# Fitting a minibinder to a bacterial enoyl-CoA hydratase/isomerase

A phenylalanine projects from a helix of the target, a bacterial enoyl-CoA hydratase/isomerase family protein, close to the edge of a β-strand. An 85-residue minibinder lies against both. All structures and effects on binding described here come from computation, not experiment.

Target sequence: MEESWGSRQLVHGPACGGGFAFALASDIRIAGDSARMNAAFIRIGLSSCDMGVSYFLPRLVGASIASELMLTGRFIQAQRALAVGLVAEVVPDDQLEAAAQPWVDDLLNASPMGLRMTKEGLNMAIDAGSLEAAMAIENRNQLMTAGSKNFAEGMRAFLEKRKPEYTPE

Starting binder: GSPSPLIFNMDGMSKAERERFIDDYVAEYEAIPEDEKPKVRVKAHAKGGPQVLVITQLRSSDPSSPEEVRAKLEEAFAELEAAAQ

Backbone model:
Amino acid sequence: MEESWGSRQLVHGPACGGGFAFALASDIRIAGDSARMNAAFIRIGLSSCDMGVSYFLPRLVGASIASELMLTGRFIQAQRALAVGLVAEVVPDDQLEAAAQPWVDDLLNASPMGLRMTKEGLNMAIDAGSLEAAMAIENRNQLMTAGSKNFAEGMRAFLEKRKPEYTPE
Amino acid sequence: GSPSPLIFNMDGMSKAERERFIDDYVAEYEAIPEDEKPKVRVKAHAKGGPQVLVITQLRSSDPSSPEEVRAKLEEAFAELEAAAQ
């Protein structure tokens, strides 16, 4: 059975390019100063509700901004995308490659199990029917991480004021 | 262009999910009008732990072909797989 990425069905129109839907599915988005994004399908007579846009966009920017963008097909530019939470950072266009590194460093310094459980828990919580249901998953997963060798290393490193040295679990 | 770079946590992604990811990205890339196609850079990051993929699209007079994009993604996933062993 398909996982969270694999359960998405991407349907590509011949005239509508871009990576808007694909970008919305990424974990962290950065934009250059000149970036522009839109839900293009409405502008060629199709619905903007395609390739997961109607699921992801309102969860990122709220229903009001999602309606504005999806019903009009208007471009959103980089600084507004930052202001509404669509992207994490805006940088000059000539600094795009370098901009990722601090985010990558933070991810690489995390426990692998901790990071995996965080992403899985977040994805489940977004669709959970109640706080209680979300917390049941949180509690189960946290017991698994609390019993891990990486948790012991993380605590030791914290007390010793050094970077932790995690292993695959 | 689209937002770039895009950062993905790849931990726990199955072989089938990785193949789907590549197919989906390449299909999106093919749909970009030829005169708007960017140069695509793909970097895999692994440290014996978390696995991270970064995809950057750069404005260029020498854009990537869809075949090059697929090859770069396949290479990056192979690199992540090797680092996990």

Replacements are always in the binder. Each trial is compared with the parent, the best design up to that point.

## Trial 1

Does p.Asn9Leu tend to improve or spoil binding? It is predicted to improve it, and becomes the parent. Position 9, on the binder's first strand, keeps its backbone hydrogen bonds to target Asp27 and Lys119 and still rests against Leu115 and Lys119. Leucine probably suits the neighbouring leucine and the lysine's hydrocarbon stem better than a polar amide does.

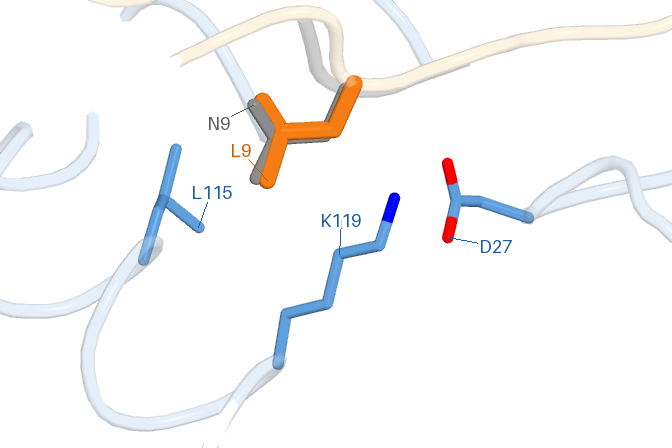
p.Asn9Leu beside target Asp27, Leu115 and Lys119, with the old side chain gray, the new one orange and target residues blue. These views use one predicted model apiece and draw its polar contacts as dashes; only those that persist from model to model count as bonds in the text.

## Trial 2

Does p.Arg20Ala leave affinity intact? Yes, predicted affinity holds, and the parent stays. Arg20, in the binder's first helix, only grazes target Trp5, so little seems to be lost when alanine withdraws from the target.

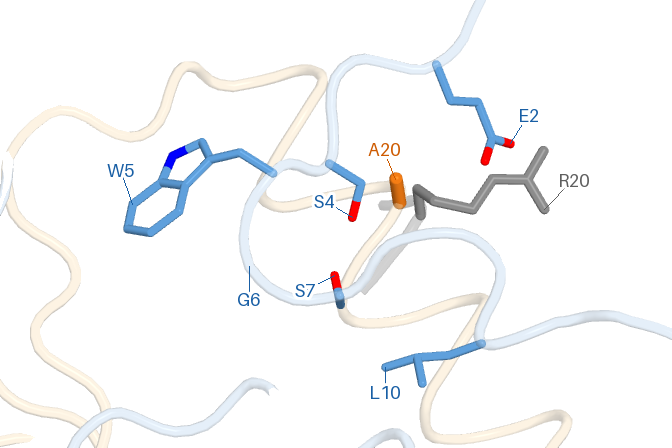
p.Arg20Ala near target Trp5 and Leu10.

## Trial 3

How does p.Pro3Glu + p.Arg41Phe + p.Leu58Phe alter recognition of the target? Modelled recognition worsens. Near the binder's N-terminus, glutamate gives up proline's hydrophobic contacts with target Ala23, Met37 and Val87, and nearby backbone hydrogen bonds disappear. On the second strand, Phe41 cannot keep arginine's salt bridge to target Glu97. On the third, Phe58 loosens the contact with target Leu96. Any of these could contribute.

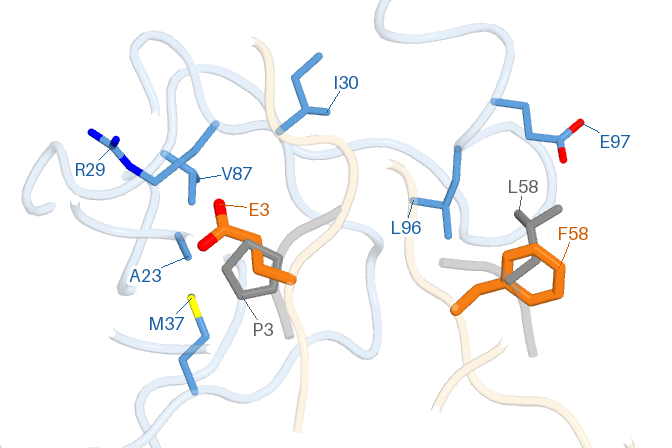
p.Pro3Glu and p.Leu58Phe with target Ala23, Met37, Val87 and Leu96.

## Trial 4

Would p.Ser2Arg + p.Leu6His + p.Glu28Leu disrupt binding? Yes, predicted binding suffers. The binder's Ser2 and Glu28 had hydrogen-bonded to the backbone of target Gly18 and Gly19 respectively, and both bonds go. His6, on the first strand, loses touch with target Arg29. Leu28, in the first helix, reaches target Phe22 and Met51, but that nonpolar packing apparently cannot offset the combined losses.

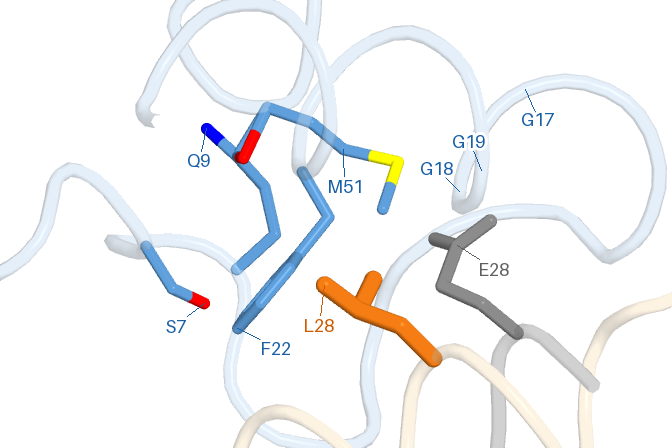
p.Glu28Leu among target Gly18, Gly19, Phe22 and Met51.

## Trial 5

Can you tell me whether p.Arg20Phe improves or worsens binding? Neither; it looks neutral in the prediction and is not kept. The new ring settles against target Trp5, while binder Ser2 and Glu28 lose hydrogen bonds. With arginine, alanine and phenylalanine faring alike, position 20 seems to matter little.

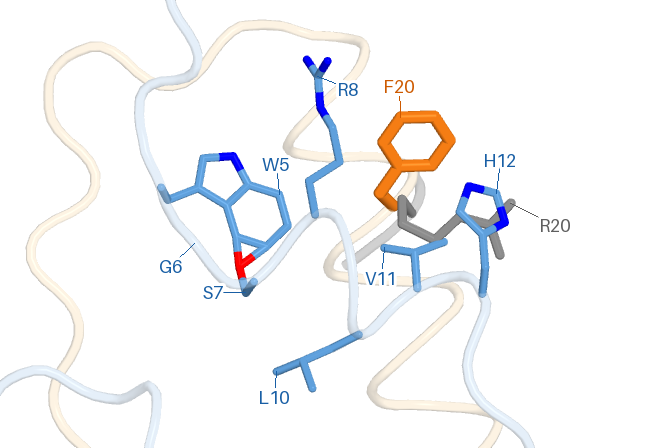
p.Arg20Phe beside target Trp5.

## Trial 6

Does p.Ser4Tyr + p.Leu9Met + p.Gln57Trp tend to help or spoil binding? It is predicted to spoil it. Tyr4 meets target Ala31, Ala35 and Met37, but the first-strand backbone pairing of position 4 with target Ile30 is lost. Met9 reaches target Leu107 while dropping the hydrogen bond to Lys119, and Trp57 on the third strand finds target Gly18. The extra bulk may not repay the lost bonds.

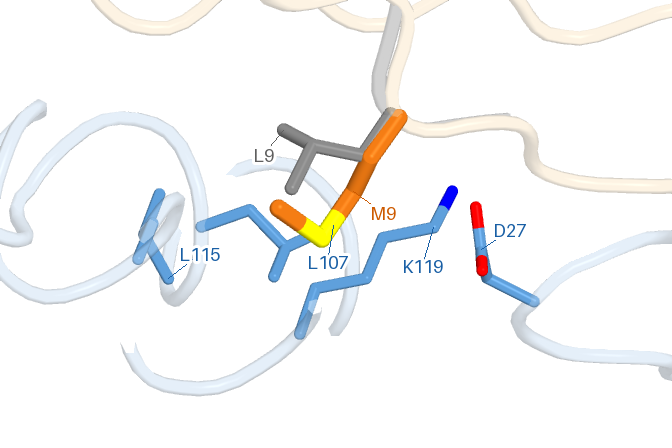
p.Leu9Met with target Asp27, Leu107, Leu115 and Lys119.

## Trial 7

Does p.Glu17Leu + p.Ala31Leu + p.Arg59Trp leave affinity intact? No, predicted affinity drops sharply. Helix positions 17 and 31 and loop position 59 have at most glancing target contacts, before or after. Yet the binder shifts, and its Val54 and Leu58 leave target Ala100 and Leu96. The local contacts do not explain the shift.

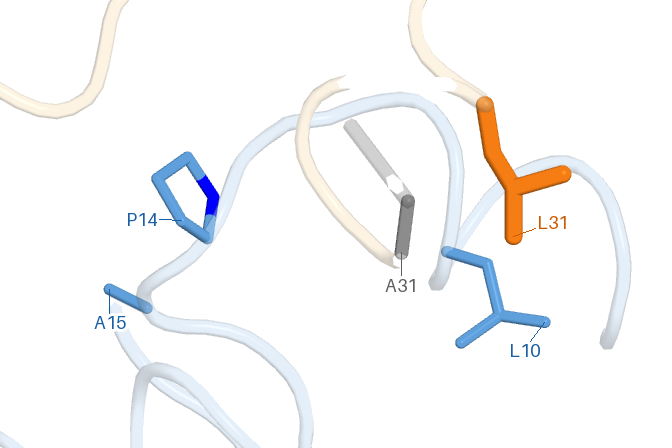
p.Ala31Leu near target Leu10, Pro14 and Ala15.

## Trial 8

How does p.Ile7Tyr alter recognition? Modelled recognition becomes far worse. Binder Ile7 pairs its backbone with target Asp27 and Ile28 and tucks its side chain among Ile28, Ala100 and Trp103. Tyrosine retains only the packing against Ile28. Its long, hydroxyl-tipped ring probably fits this hydrophobic recess poorly and pries the strands apart.

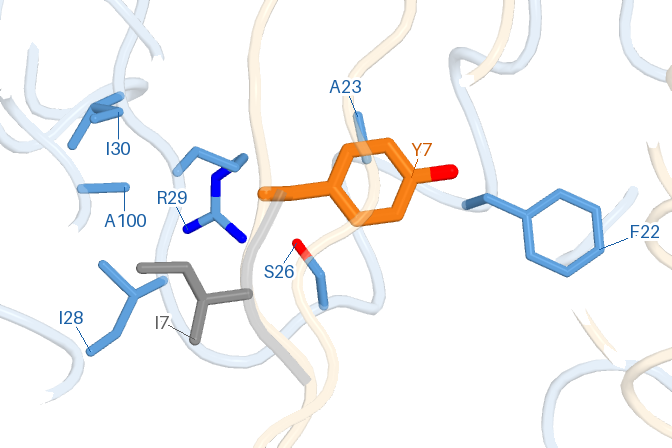
p.Ile7Tyr with target Ile28, Ile30 and Ala100.

## Trial 9

Would p.Leu9Val + p.Phe21Ala + p.Glu28Thr disrupt binding? No, computed binding looks undisturbed, and the parent remains. Val9 preserves the backbone bonds and adds packing with target Asp27 and Leu107. In the first helix, Ala21 largely lets go of target Trp5 and Phe22, and Thr28 trades a hydrogen bond to target Gly19 for contact with Gly18. Binder Leu6 now touches Phe22, which may compensate.

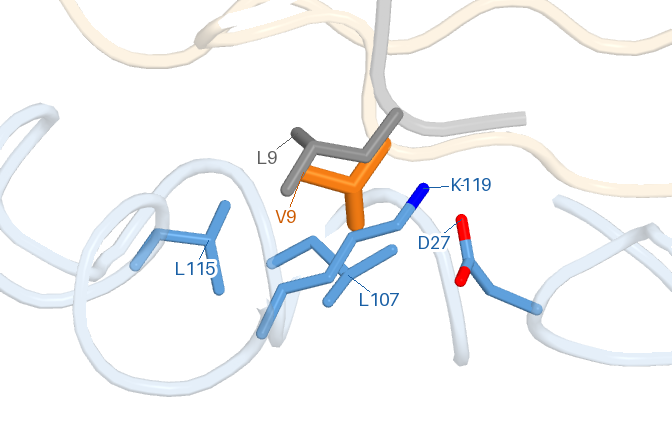
p.Leu9Val with target Asp27, Leu107, Leu115 and Lys119.

## Trial 10

Does p.Asp11Asn + p.Glu28Gln + p.Pro50Arg improve or worsen binding? It improves predicted binding, and all three replacements carry forward. Arg50, on the third strand, keeps proline's packing against target Leu108, Pro112 and Leu115 and adds hydrogen bonds to the backbone of Leu108 and Ala110. Free carbonyls at a helix end suit such a donor, though its share of the gain is not isolated. Loop residue Asn11 stays against target Arg116, Gln28 lies over target Gly18 and Gly19, and binder Lys47 bonds to target Asn109.

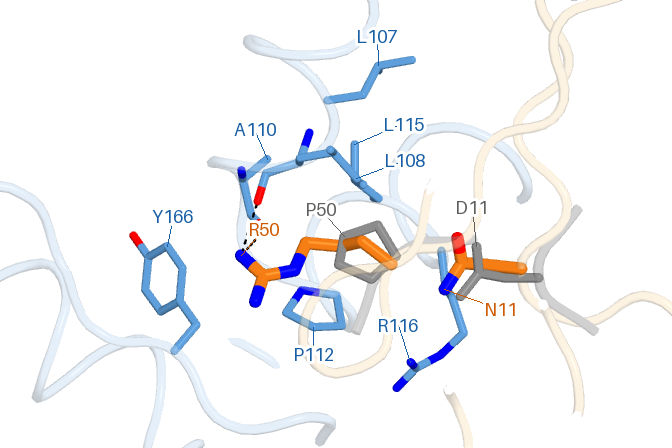
p.Pro50Arg and p.Asp11Asn with target Leu108, Ala110, Pro112, Leu115 and Arg116.

## Trial 11

Does p.Pro5Arg + p.Ile7Phe + p.Leu9Val tend to improve or spoil binding? It is predicted to spoil it badly. All three first-strand positions keep their backbone bonds. Arg5 adds a hydrogen bond to the backbone of target Glu97, and Phe7 extends to target Ile30 and Val104, but the binder shifts position. Crowding by the larger side chains is plausible, especially since Val9 appeared in a neutral combination earlier.

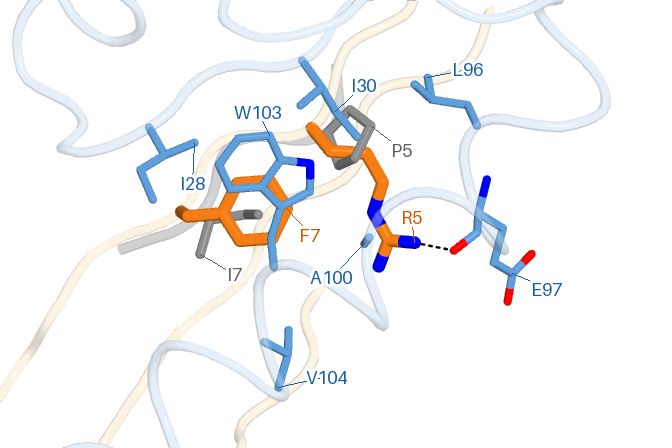
p.Ile7Phe and p.Pro5Arg with target Ile28, Ile30, Glu97, Ala100 and Trp103.

## Trial 12

Does p.Leu6Met leave affinity intact? Yes, predicted affinity is about the same, so leucine stays. Methionine still lies on target Ala23 and Ser26, and although it leaves Arg29, binder Pro3 picks up that contact. One flexible hydrophobic side chain seems able to stand in for another here.

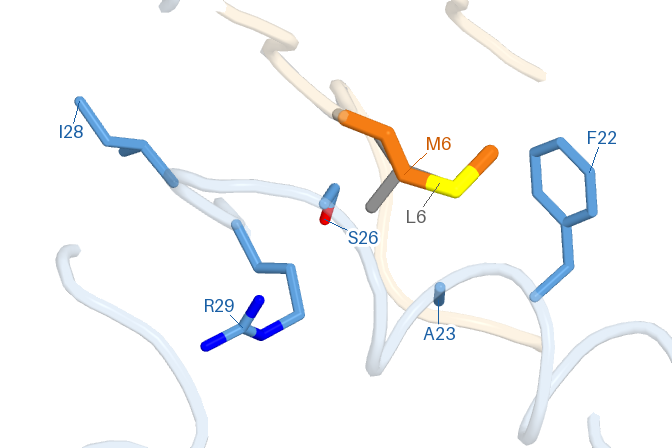
p.Leu6Met with target Ala23, Ser26 and Arg29.

## Trial 13

How does p.His45Tyr + p.Arg50Asn + p.Leu58Ser alter recognition? Modelled recognition is essentially unchanged, as is the parent. Tyr45, on the second strand, keeps histidine's packing against target Val104 and Leu108 and bonds to Gln101. Asn50 loses target Leu115 but hydrogen-bonds to the backbone of Leu107, Leu108 and Ala110, suggesting that a neutral donor can also serve. Ser58 nearly releases target Leu96, so gains and losses may cancel.

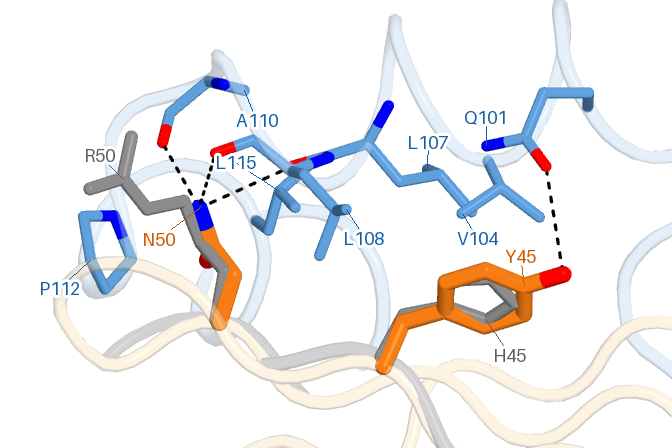
p.Arg50Asn and p.His45Tyr with target Gln101, Val104, Leu107, Leu108 and Ala110.

## Trial 14

Would p.Ser4Ala + p.Leu9Ile + p.Asp24Ser disrupt binding? Yes, predicted binding weakens. Ala4 keeps the backbone pairing with target Ile30, and Ile9 keeps its bonds while adding contact with target Asp27 and Leu107. The visible loss is in the first helix, where Ser24 only brushes target Phe22, which aspartate had leaned on. That is a possible cause, but it is not tested alone.

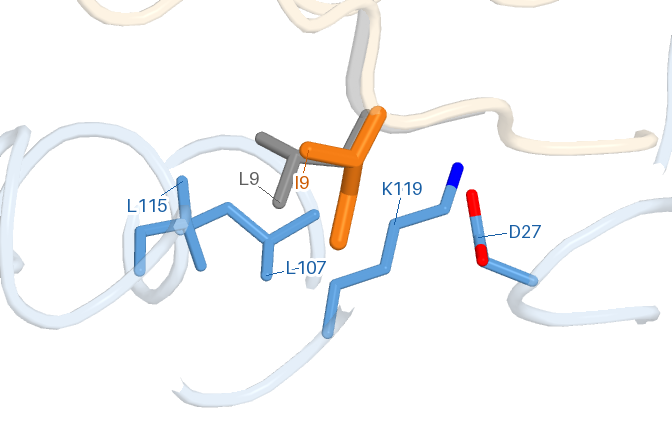
p.Leu9Ile with target Asp27, Leu107, Leu115 and Lys119.

## Trial 15

Can you tell me whether p.Arg41Lys improves or worsens binding? Neither, by the prediction, and arginine is retained. Lysine makes the same packing contact and salt bridge with target Glu97, so either positive side chain appears adequate.

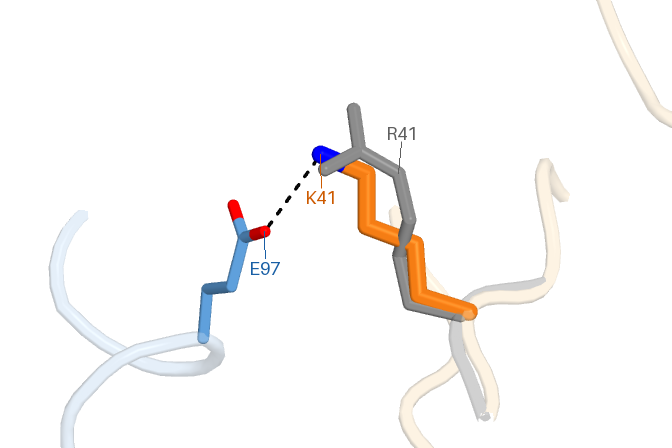
p.Arg41Lys facing target Glu97.

## Trial 16

Does p.Pro5Ala + p.Phe21Leu + p.Val52Ile tend to improve or spoil binding? It is predicted to improve it, giving a new parent. Ala5 sheds proline's packing against target Ile30, Leu96 and Ala100 but keeps the backbone pairing with Ile30, and alanine may sit more easily in a strand. Leu21 stays on target Phe22, while the longer Ile52, on the third strand, spans target Val104 as well as Leu107. The binder's N-terminus also resettles, with Pro3 pairing to target Gly32. The credit cannot be divided.

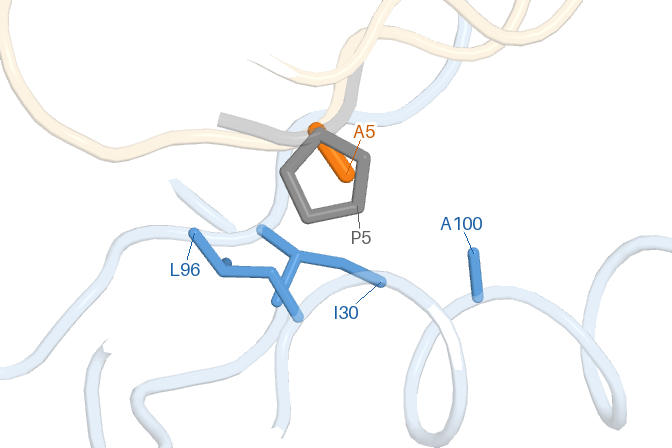
p.Pro5Ala with target Ile30, Leu96 and Ala100.

## Trial 17

Does p.Leu21Tyr + p.Gly49Tyr + p.Leu58Lys leave affinity intact? No, predicted affinity falls. Tyr21 still meets target Phe22, Tyr49 firms up a faint loop contact with target Pro112 and Pro168, and Lys58 merely grazes target Asp93. Elsewhere, binder Leu6 leaves Phe22 and Gln28 moves off target Gly18 and Gly19. Those changes, or the loss of a flexible loop glycine, may outweigh the new packing.

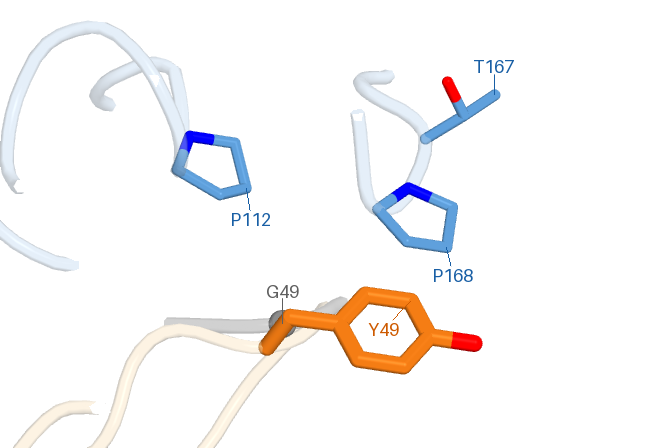
p.Gly49Tyr with target Pro112, Thr167 and Pro168.

## Trial 18

How does p.Leu6Asn + p.Tyr25Phe + p.Gly49Asp alter recognition? Modelled recognition worsens. Polar Asn6 gives up leucine's contacts with target Phe22 and Arg29. Phe25, in the first helix, stays on Phe22, but binder Asp24 leaves it. Asp49 meets target Pro112 and Pro168 and bonds to the backbone of Glu169. Poorer cover of Phe22 or the lost glycine could again be responsible.

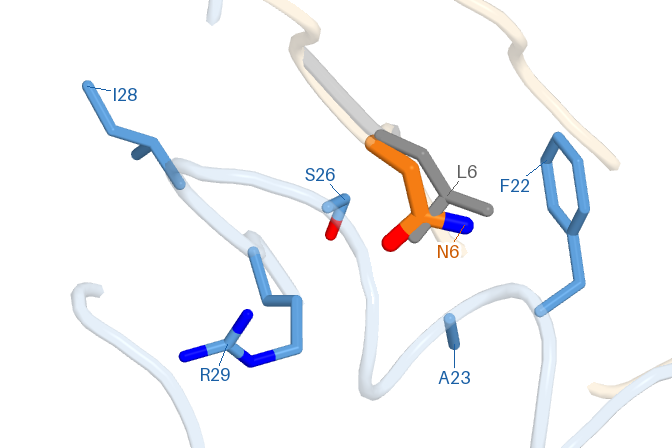
p.Leu6Asn with target Phe22, Ala23, Ser26 and Arg29.

## What does this target want from a binder?

The best design comes from trial 16 and carries p.Pro5Ala + p.Asn9Leu + p.Asp11Asn + p.Phe21Leu + p.Glu28Gln + p.Pro50Arg + p.Val52Ile. Its predicted binding is far better than the starting binder's, and its interface is modelled with confidence.

Final binder: GSPSALIFLMNGMSKAERERLIDDYVAQYEAIPEDEKPKVRVKAHAKGGRQILVITQLRSSDPSSPEEVRAKLEEAFAELEAAAQ

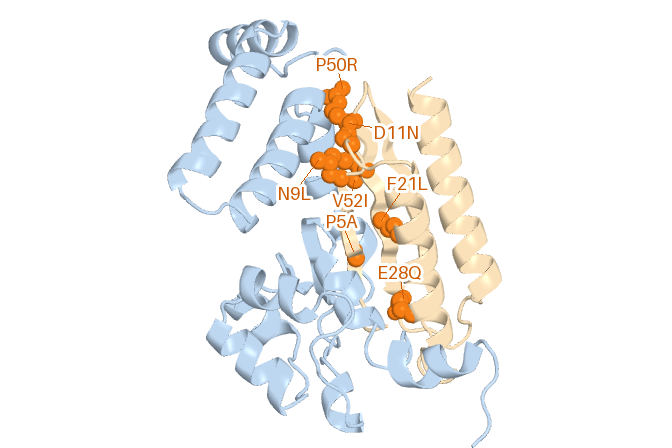
The final complex, with the target pale blue, the binder pale orange and side chains that differ from the start as orange spheres.

The predictions favor a first strand whose backbone pairs with target Asp27, Ile28 and Ile30, with isoleucine at binder position 7 and leucine at 9. Target Phe22 is covered by binder positions 6, 8, 21, 24 and 25, with a hydrophobic side chain preferred at 6. The best design also offers an aliphatic residue at 52 to target Val104 and Leu107, a hydrogen-bond donor at 50 to the backbone of target Leu108 and Ala110, and a positive charge at 41 to target Glu97.

The clearest thing to avoid is tyrosine at binder position 7. Phenylalanine there, polar residues at 6 and replacement of Gly49 are also suspect, though seen only in combinations. Added contacts alone do not assure better predicted binding, particularly when they disturb the strand pairing or the binder's position.